Client: My antibody Fv covers a patch of helices and neighbouring loops on a bacterial nucleotidyltransferase domain-containing protein.

The target sequence is: MVHRIVERFGPEKIILFGSHARGDAGPDSDVDLLVVMPVTGSKRDKMVEIGVALHDIPLPKDIIVTTPEDFEWRKEIVGTIERSAVQEGKVLYARTEYGAIHAPRSRVRAHSPSAA

The starting heavy and light chains are: VH: EVKLHQSGAELVNPGASVKISCKAPGYDFTTIAIEWVKQRPGHGLEWIGEIFPSLNIINYNEKFKDKATFTADTSSNTAYMQLSSLTSDDSAVYYCAKKPFTYWGQGTTVTVSS VL: DIELTQSPSSMYASLGERVTITCKASQDIDKDVNWFQQKPGKSPKTLIYHADNLADGVPSRFSGSGSGQDYSLIISSLEFEDMGIYYCLQSDVRPYTFGGGTKLELK

Here is the predicted structure of the unmutated complex.
Amino acid sequence: MVHRIVERFGPEKIILFGSHARGDAGPDSDVDLLVVMPVTGSKRDKMVEIGVALHDIPLPKDIIVTTPEDFEWRKEIVGTIERSAVQEGKVLYARTEYGAIHAPRSRVRAHSPSAA
Amino acid sequence: EVKLHQSGAELVNPGASVKISCKAPGYDFTTIAIEWVKQRPGHGLEWIGEIFPSLNIINYNEKFKDKATFTADTSSNTAYMQLSSLTSDDSAVYYCAKKPFTYWGQGTTVTVSS
Amino acid sequence: DIELTQSPSSMYASLGERVTITCKASQDIDKDVNWFQQKPGKSPKTLIYHADNLADGVPSRFSGSGSGQDYSLIISSLEFEDMGIYYCLQSDVRPYTFGGGTKLELK
């Protein structure tokens, strides 16, 4: 799931949040993902586009899209998904701008393939 | 907390340009974003757009994309809005605000002479 | 663009009265609603952000509620200093938009 989103949509970050991130998920709980990516149109249309791309995956899932700029201010606001994702979320993917080595304290270690 | 101080009132000729400043001392300017709003009597409030200095992102209201130009100087903690080709419809009070509109500047009155 | 409809457009209220002002959006705006007060010749002062968070330094007699398309600002016991014009604004979908305002006057 995460791998397909990365390859097809090129997000900057994917964060697991909600009950699965807290460790209190039941058998019917959705996998809640926050996808941080540039969007030039509707975030809601992008959510649908990603949902269609994942249609064949049998997991119950809830995909929320935010932009890098909306993520930066909303993560400080009580009651937003972005804040919940920062406080209790688990980073599943993060893109680095400058190379193969990620910072050692990152939840996700990723390499840029473009270092040549 | 962030306090916003805008430049003073402007009286300008039609066709001229004006540049309004919004200074946000006391915080790292790279961690905030600035909103710009127009208020005219009888026309309510209108969102002009916003700037995220640390991300180099600017979002304009389409209505104002050919009227307003946003810049920022992170070394002086100051955001700017330039209004070009001024007409009487541009006479208004202009506000800056800290995203998400939690604090507002004092306003800058622009009067375009006829 | 998202239309915000405030009700009422103006009202009179007595000191100590409970006042409710509503803001209806033309679509779901996910609690991305602020309420602010503006007095004549003054800049806006934010009272409530994200539908129900009280802004710093705002008296606890102010509260906000709502979800989806329907939002309210509540003043539990009106004080003389609460006279002015109240606006809602949405910051969910660009371009951000404002309500038409509610003028609150002492009866």

Consultant: Numbering runs sequentially along each chain. Every structure and effect here is computed, with no binding measurements behind it. In the starting model, the heavy chain lies over target E69, W73 and I77, while the light chain reaches R44, D70, R74 and the loop around I77.

Client: What is your verdict on light R94H: a help, a hindrance, or neither for binding?

Consultant: A predicted hindrance. Light R94, in CDR-L3, forms a salt bridge with target D70, and with histidine the model cannot place the antibody reliably. Histidine is shorter and mostly uncharged, so it probably cannot maintain that pairing.

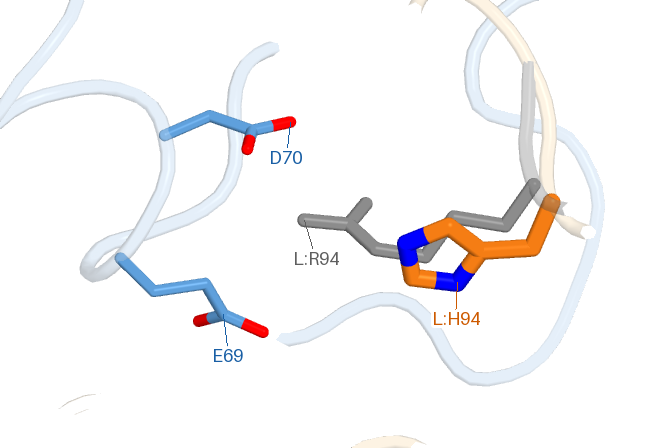
Light R94H is shown by target E69 and D70, with the old side chain gray, the new one orange and target residues blue. Here and below, any dashes link polar atoms that lie close in one sampled model; the discussion ignores those that don't recur across predictions.

Client: If light S91P were made, would binding suffer?

Consultant: Yes, it is expected to suffer. Light S91 only grazes target W73, yet the proline design has no dependable placement. So small a contact explains little; proline may distort the CDR-L3 backbone.

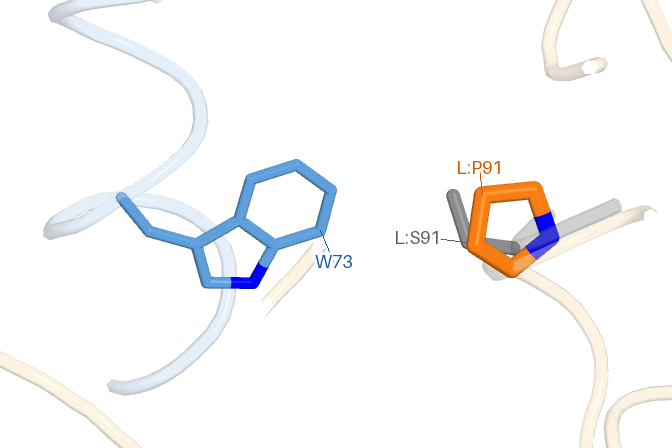
Light S91P is shown beside target W73.

Client: Judge heavy P100M: does binding drop?

Consultant: Yes, predicted binding drops. Heavy P100, in CDR-H3, rests against target W73 and I77, and methionine leaves the binding arrangement uncertain. The compact ring may both fit this hydrophobic spot and hold the short loop in shape.

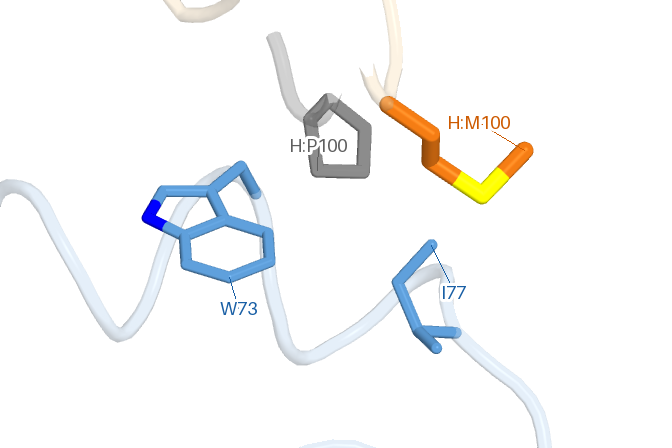
Heavy P100M is overlaid on the earlier pose by target W73 and I77.

Client: Would light D32L hurt how the antibody sticks?

Consultant: Yes, it is predicted to hurt. Light D32, in CDR-L1, makes a salt bridge with target R74, and no convincing complex emerges with leucine. A hydrocarbon side chain presumably leaves that positive charge without its partner.

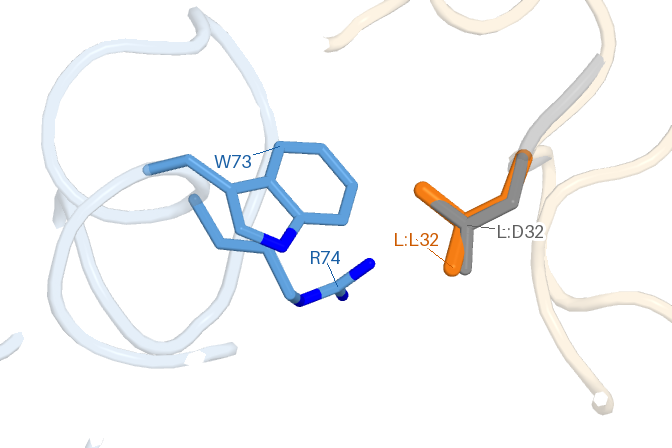
Light D32L is overlaid on the earlier pose by target W73 and R74.

Client: Is light H50L worse at binding than the starting design?

Consultant: No, it is predicted to be better, and becomes the best design so far. In CDR-L2, histidine lies against target I77, G79 and T80, whereas leucine contacts W73 and I77. A nonpolar side chain plausibly suits that hydrophobic pair better.

Other contacts change too. Light D30 trades its salt bridge with target R74 for one with R44, and light V93 gains contact with target G41. Heavy F52 loses target W73, and heavy P100 loses I77.

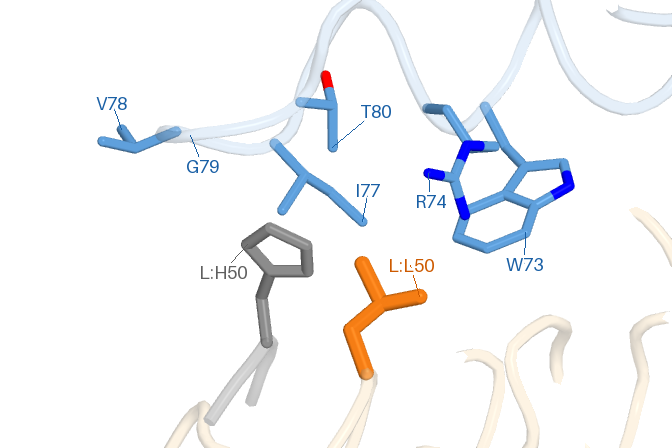
Light H50L is shown with target W73, R74 and I77 through T80.

Client: Keeping light H50L, how do you rate heavy K99F: help, hindrance or neither?

Consultant: A large hindrance, by prediction. Heavy K99, in CDR-H3, lies along target W73, and with phenylalanine the model finds no trustworthy fit. Lysine offers a slender, flexible hydrocarbon stem, and a rigid ring may be too broad for the space.

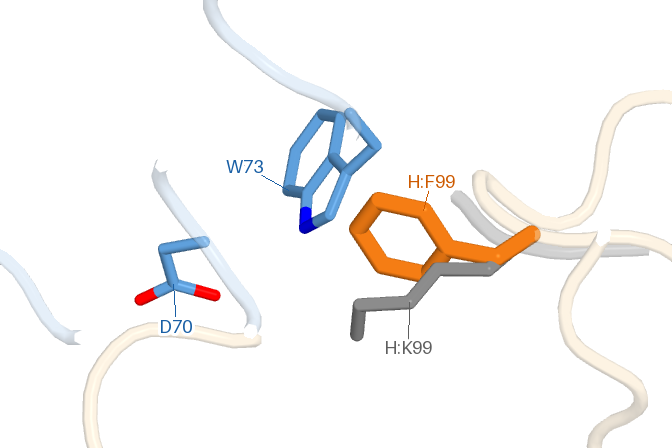
Heavy K99F is overlaid on the earlier pose by target D70 and W73.

Client: If heavy F52I/L55K and light L50I/R94Q were made together, would binding suffer?

Consultant: Yes, modelled binding suffers badly. Beforehand, heavy F52 touches target E69, heavy L55 touches E69 and E72, light L50 covers W73 and I77, and light R94 just brushes E69 and D70. Afterwards the placement is unreliable. Several packing surfaces and charges change at once, so no single substitution can take the blame.

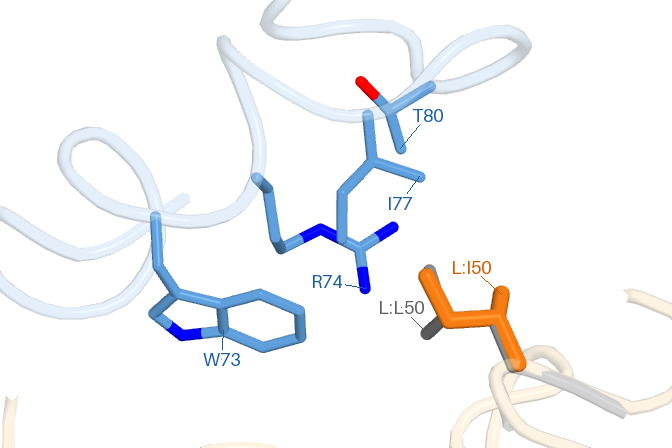
Light L50I is overlaid on the earlier pose by target W73, R74, I77 and T80.

Client: What is your judgment of light D30Q: does binding drop?

Consultant: Yes, it drops sharply in the prediction. Light D30, in CDR-L1, sits against target R44 and forms a salt bridge with it. The glutamine design has no settled position on the target. Glutamine can hydrogen-bond but is neutral, which suggests that the negative charge matters.

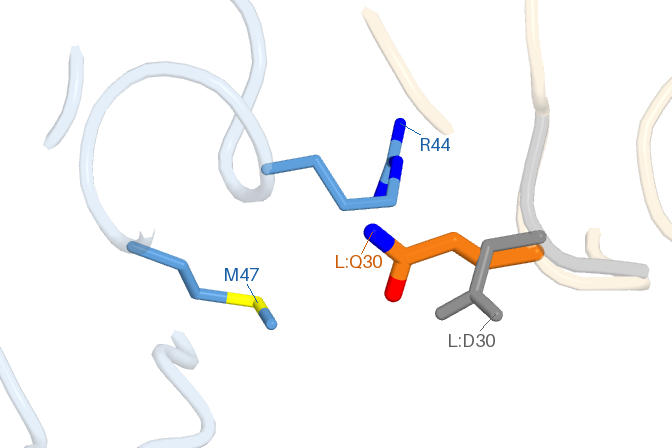
Light D30Q is overlaid on the earlier pose by target R44 and M47.

Client: Would light I29Y hurt its hold on the target?

Consultant: Yes, it should hurt considerably. Light I29 makes only a glancing contact with target R44, yet tyrosine leaves the complex poorly defined. The contacts don't explain this, though a bulky ring might disturb the loop that presents light D30 and D32.

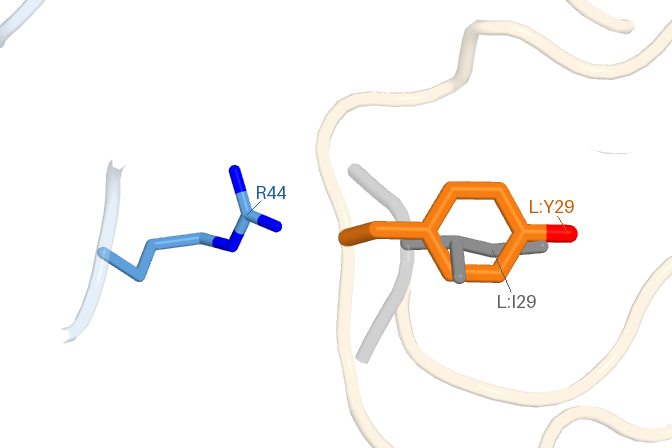
Light I29Y is overlaid on the earlier pose by target R44.

Client: Does heavy F52W bind worse than the best design so far?

Consultant: No, it is predicted to bind far better, and is carried forward with light H50L. In CDR-H2, phenylalanine contacts only target E69, while tryptophan spans E69, E72 and W73. Its larger ring system probably covers this helix face more fully.

The antibody shifts as well. Light D92 gains a salt bridge with target K43, and light D32 loses its bridge with R74. Like charges also come close, heavy E50 to target E69 and light D32 to target D70, so the gain comes despite some likely repulsion.

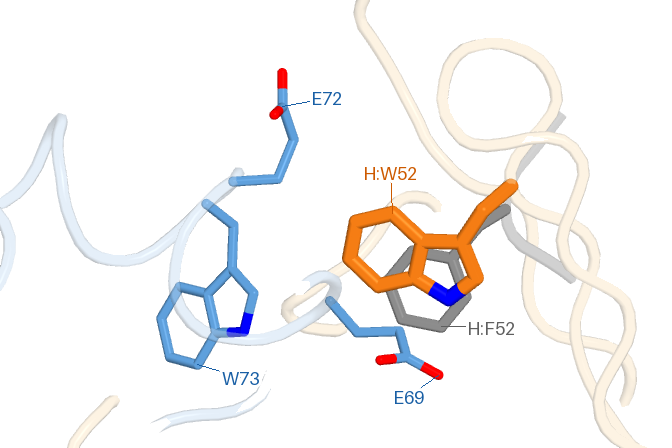
Heavy F52W is shown with target E69, E72 and W73.

Client: And your verdict on heavy W52N: does it help, hinder or do neither?

Consultant: It is expected to hinder greatly. Tryptophan's spread across target E69, E72 and W73 shrinks to a faint touch on E69. The antibody moves, and salt bridges form from light D32 to target R74 and from light R94 to target E69, apparently without compensating. Tryptophan, phenylalanine and asparagine rank in order of size, which points to broad coverage as what counts here.

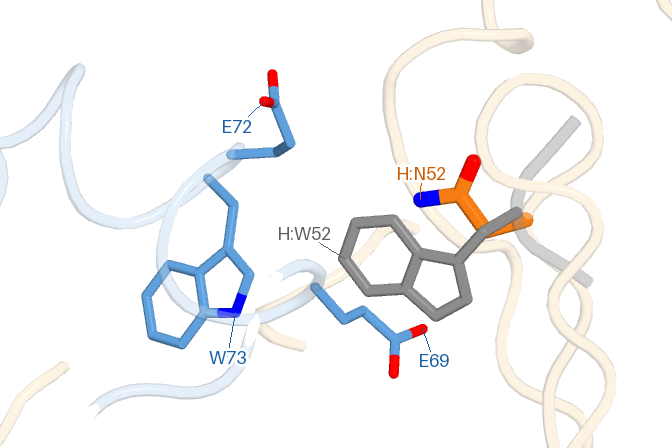
Heavy W52N is shown with target E69, E72 and W73.

Client: If I combined heavy I57A/P100I with light Y49R/D92Y, would binding suffer?

Consultant: Yes, severely, according to the model. In the best design so far, heavy I57 contacts target E69, heavy P100 contacts W73, light framework residue Y49 contacts I77, and light D92 forms salt bridges with K43 and R44. The combination yields no credible arrangement. It alters hydrophobic packing and removes an acid from a basic patch, but those effects cannot be separated.

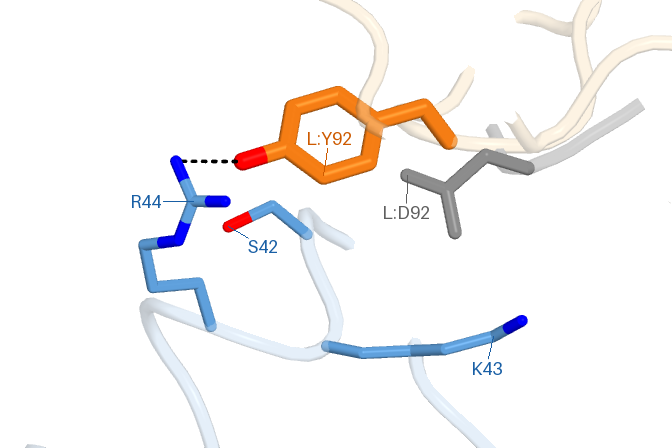
Light D92Y is shown with target S42, K43 and R44.

Client: Judge heavy T31K/A33G/K99M together with light N53L: does binding drop?

Consultant: No, predicted binding climbs, making this the best design so far, with all four substitutions kept. Heavy M99 lies against target W73 as lysine does, offering a similarly slender chain without the charge. Heavy K31 skims target E72 and light L53 skims I77, where the residues they replace have no steady contact. Heavy position 33 has none before or after.

The antibody repositions, and light D32 leaves target D70 behind and forms salt bridges with K43 and R74. That improved charge pairing may contribute, but no one substitution can be credited.

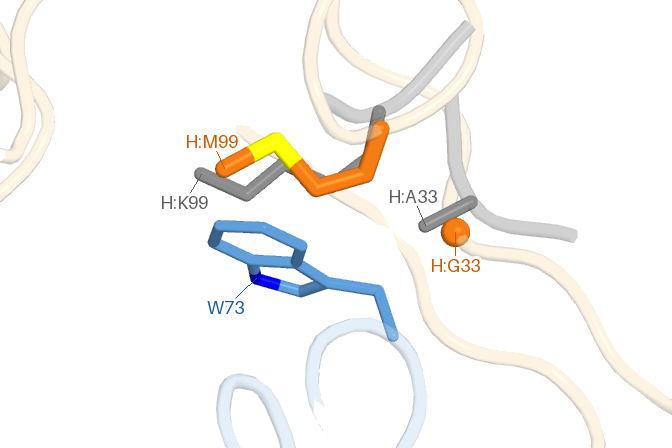
Heavy K99M and A33G are shown with target W73.

Client: Would light I29V hurt how that design sticks?

Consultant: No, the prediction shows no real effect, so isoleucine stays. Both residues only graze target R44, although the antibody's position shifts. Valine is a slightly smaller branched side chain and probably sits in the loop much as isoleucine does.

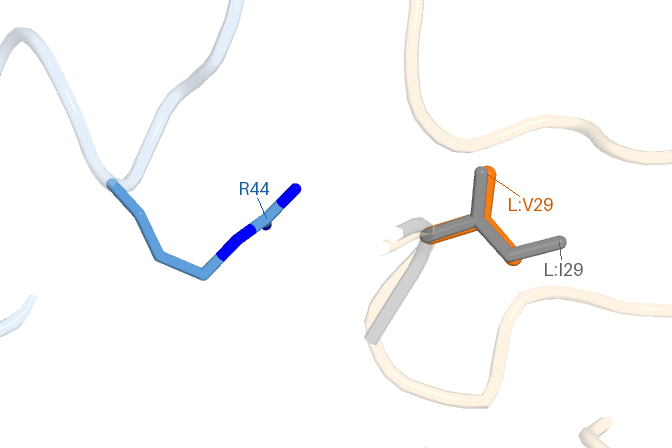
Light I29V is shown by target R44, with the old binder overlaid on the new pose.

Client: Is heavy M99Y a worse binder than the best design so far?

Consultant: Yes, it is predicted to be far worse. Tyrosine keeps methionine's contact with target W73 and adds a hydrogen bond to D70, but the antibody moves. Light Y49 gains target W73, while heavy W52 loses it, heavy N59 loses its hydrogen bond to target E69, and light L50 loses target I77. Together with the phenylalanine result, this suggests that a ring here crowds the interface, at a cost the new hydrogen bond cannot repay.

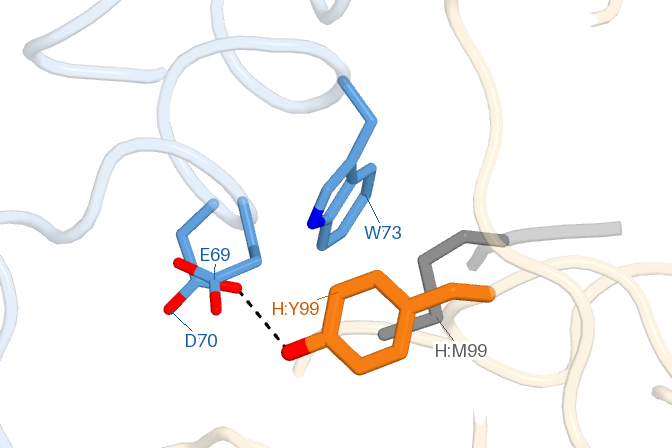
Heavy M99Y is shown with target E69, D70 and W73.

Client: Where do you stand on heavy L55K: a help, a hindrance or neither?

Consultant: A major hindrance, as computed. Heavy L55, in CDR-H2, nestles against target P68 and E69, whereas lysine forms a salt bridge with target E12 instead. An exposed charge pair is probably a poor exchange for that packing. The earlier combination containing this substitution also fares badly, though only this design isolates it.

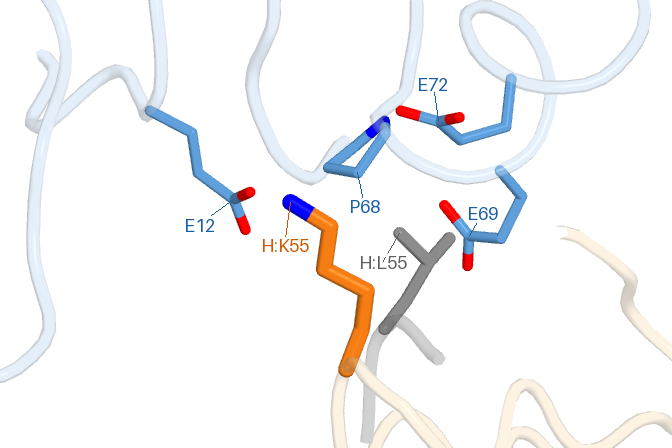
Heavy L55K is shown with target E12, P68, E69 and E72.

Client: If light I29E were made, would binding suffer?

Consultant: No, it is expected to hold steady, and the substitution is not kept. Like isoleucine, glutamate only brushes target R44, forming no salt bridge with it. Light D32 gains contact with target W73 and loses its bridge with K43. This position seems to tolerate a smaller or charged residue, though perhaps not tyrosine's bulk.

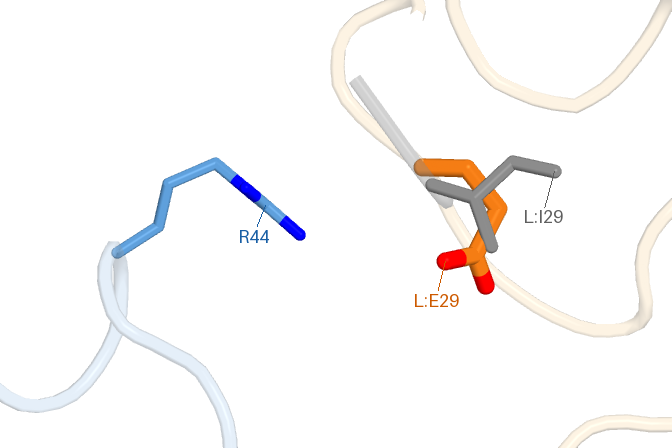
Light I29E is shown beside target R44.

Client: Which design is best overall?

Consultant: The one carrying heavy T31K/A33G/F52W/K99M and light H50L/N53L. It is predicted to bind far better than the start, with a confidently modelled interface.

Its sequences are: VH: EVKLHQSGAELVNPGASVKISCKAPGYDFTKIGIEWVKQRPGHGLEWIGEIWPSLNIINYNEKFKDKATFTADTSSNTAYMQLSSLTSDDSAVYYCAKMPFTYWGQGTTVTVSS VL: DIELTQSPSSMYASLGERVTITCKASQDIDKDVNWFQQKPGKSPKTLIYLADLLADGVPSRFSGSGSGQDYSLIISSLEFEDMGIYYCLQSDVRPYTFGGGTKLELK

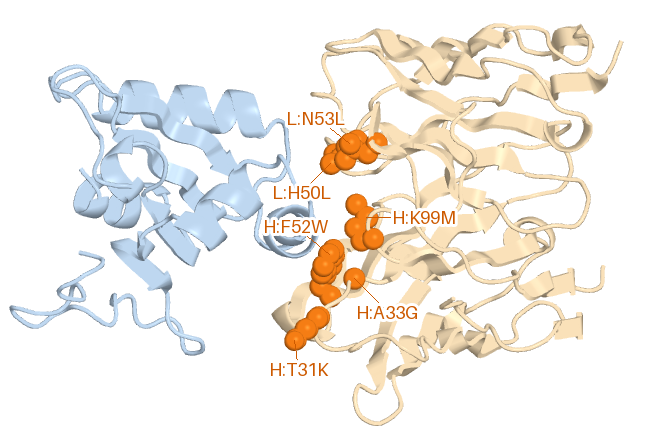
The final complex is shown with the target pale blue, the binder pale orange and the side chains that differ from the start as orange spheres.

Client: So what does this target want from a binder?

Consultant: The predictions favor close packing around target E69, W73 and I77. That means a broad aromatic at heavy 52, leucine at heavy 55 and light 50, a slender chain such as methionine at heavy 99, and proline at heavy 100. Heavy I57 and light Y49 add further coverage.

Around that core, they favor complementary charges. Light D28, D30 and D92 pair with target R44, light D32 with target K43 and R74, and light R94 with target E69.

They disfavor removing the charge at light 30, 32 or 94, shrinking heavy 52, putting rings at heavy 99 or light 29, and introducing proline at light 91. They also count against giving up good packing for an extra salt bridge or hydrogen bond.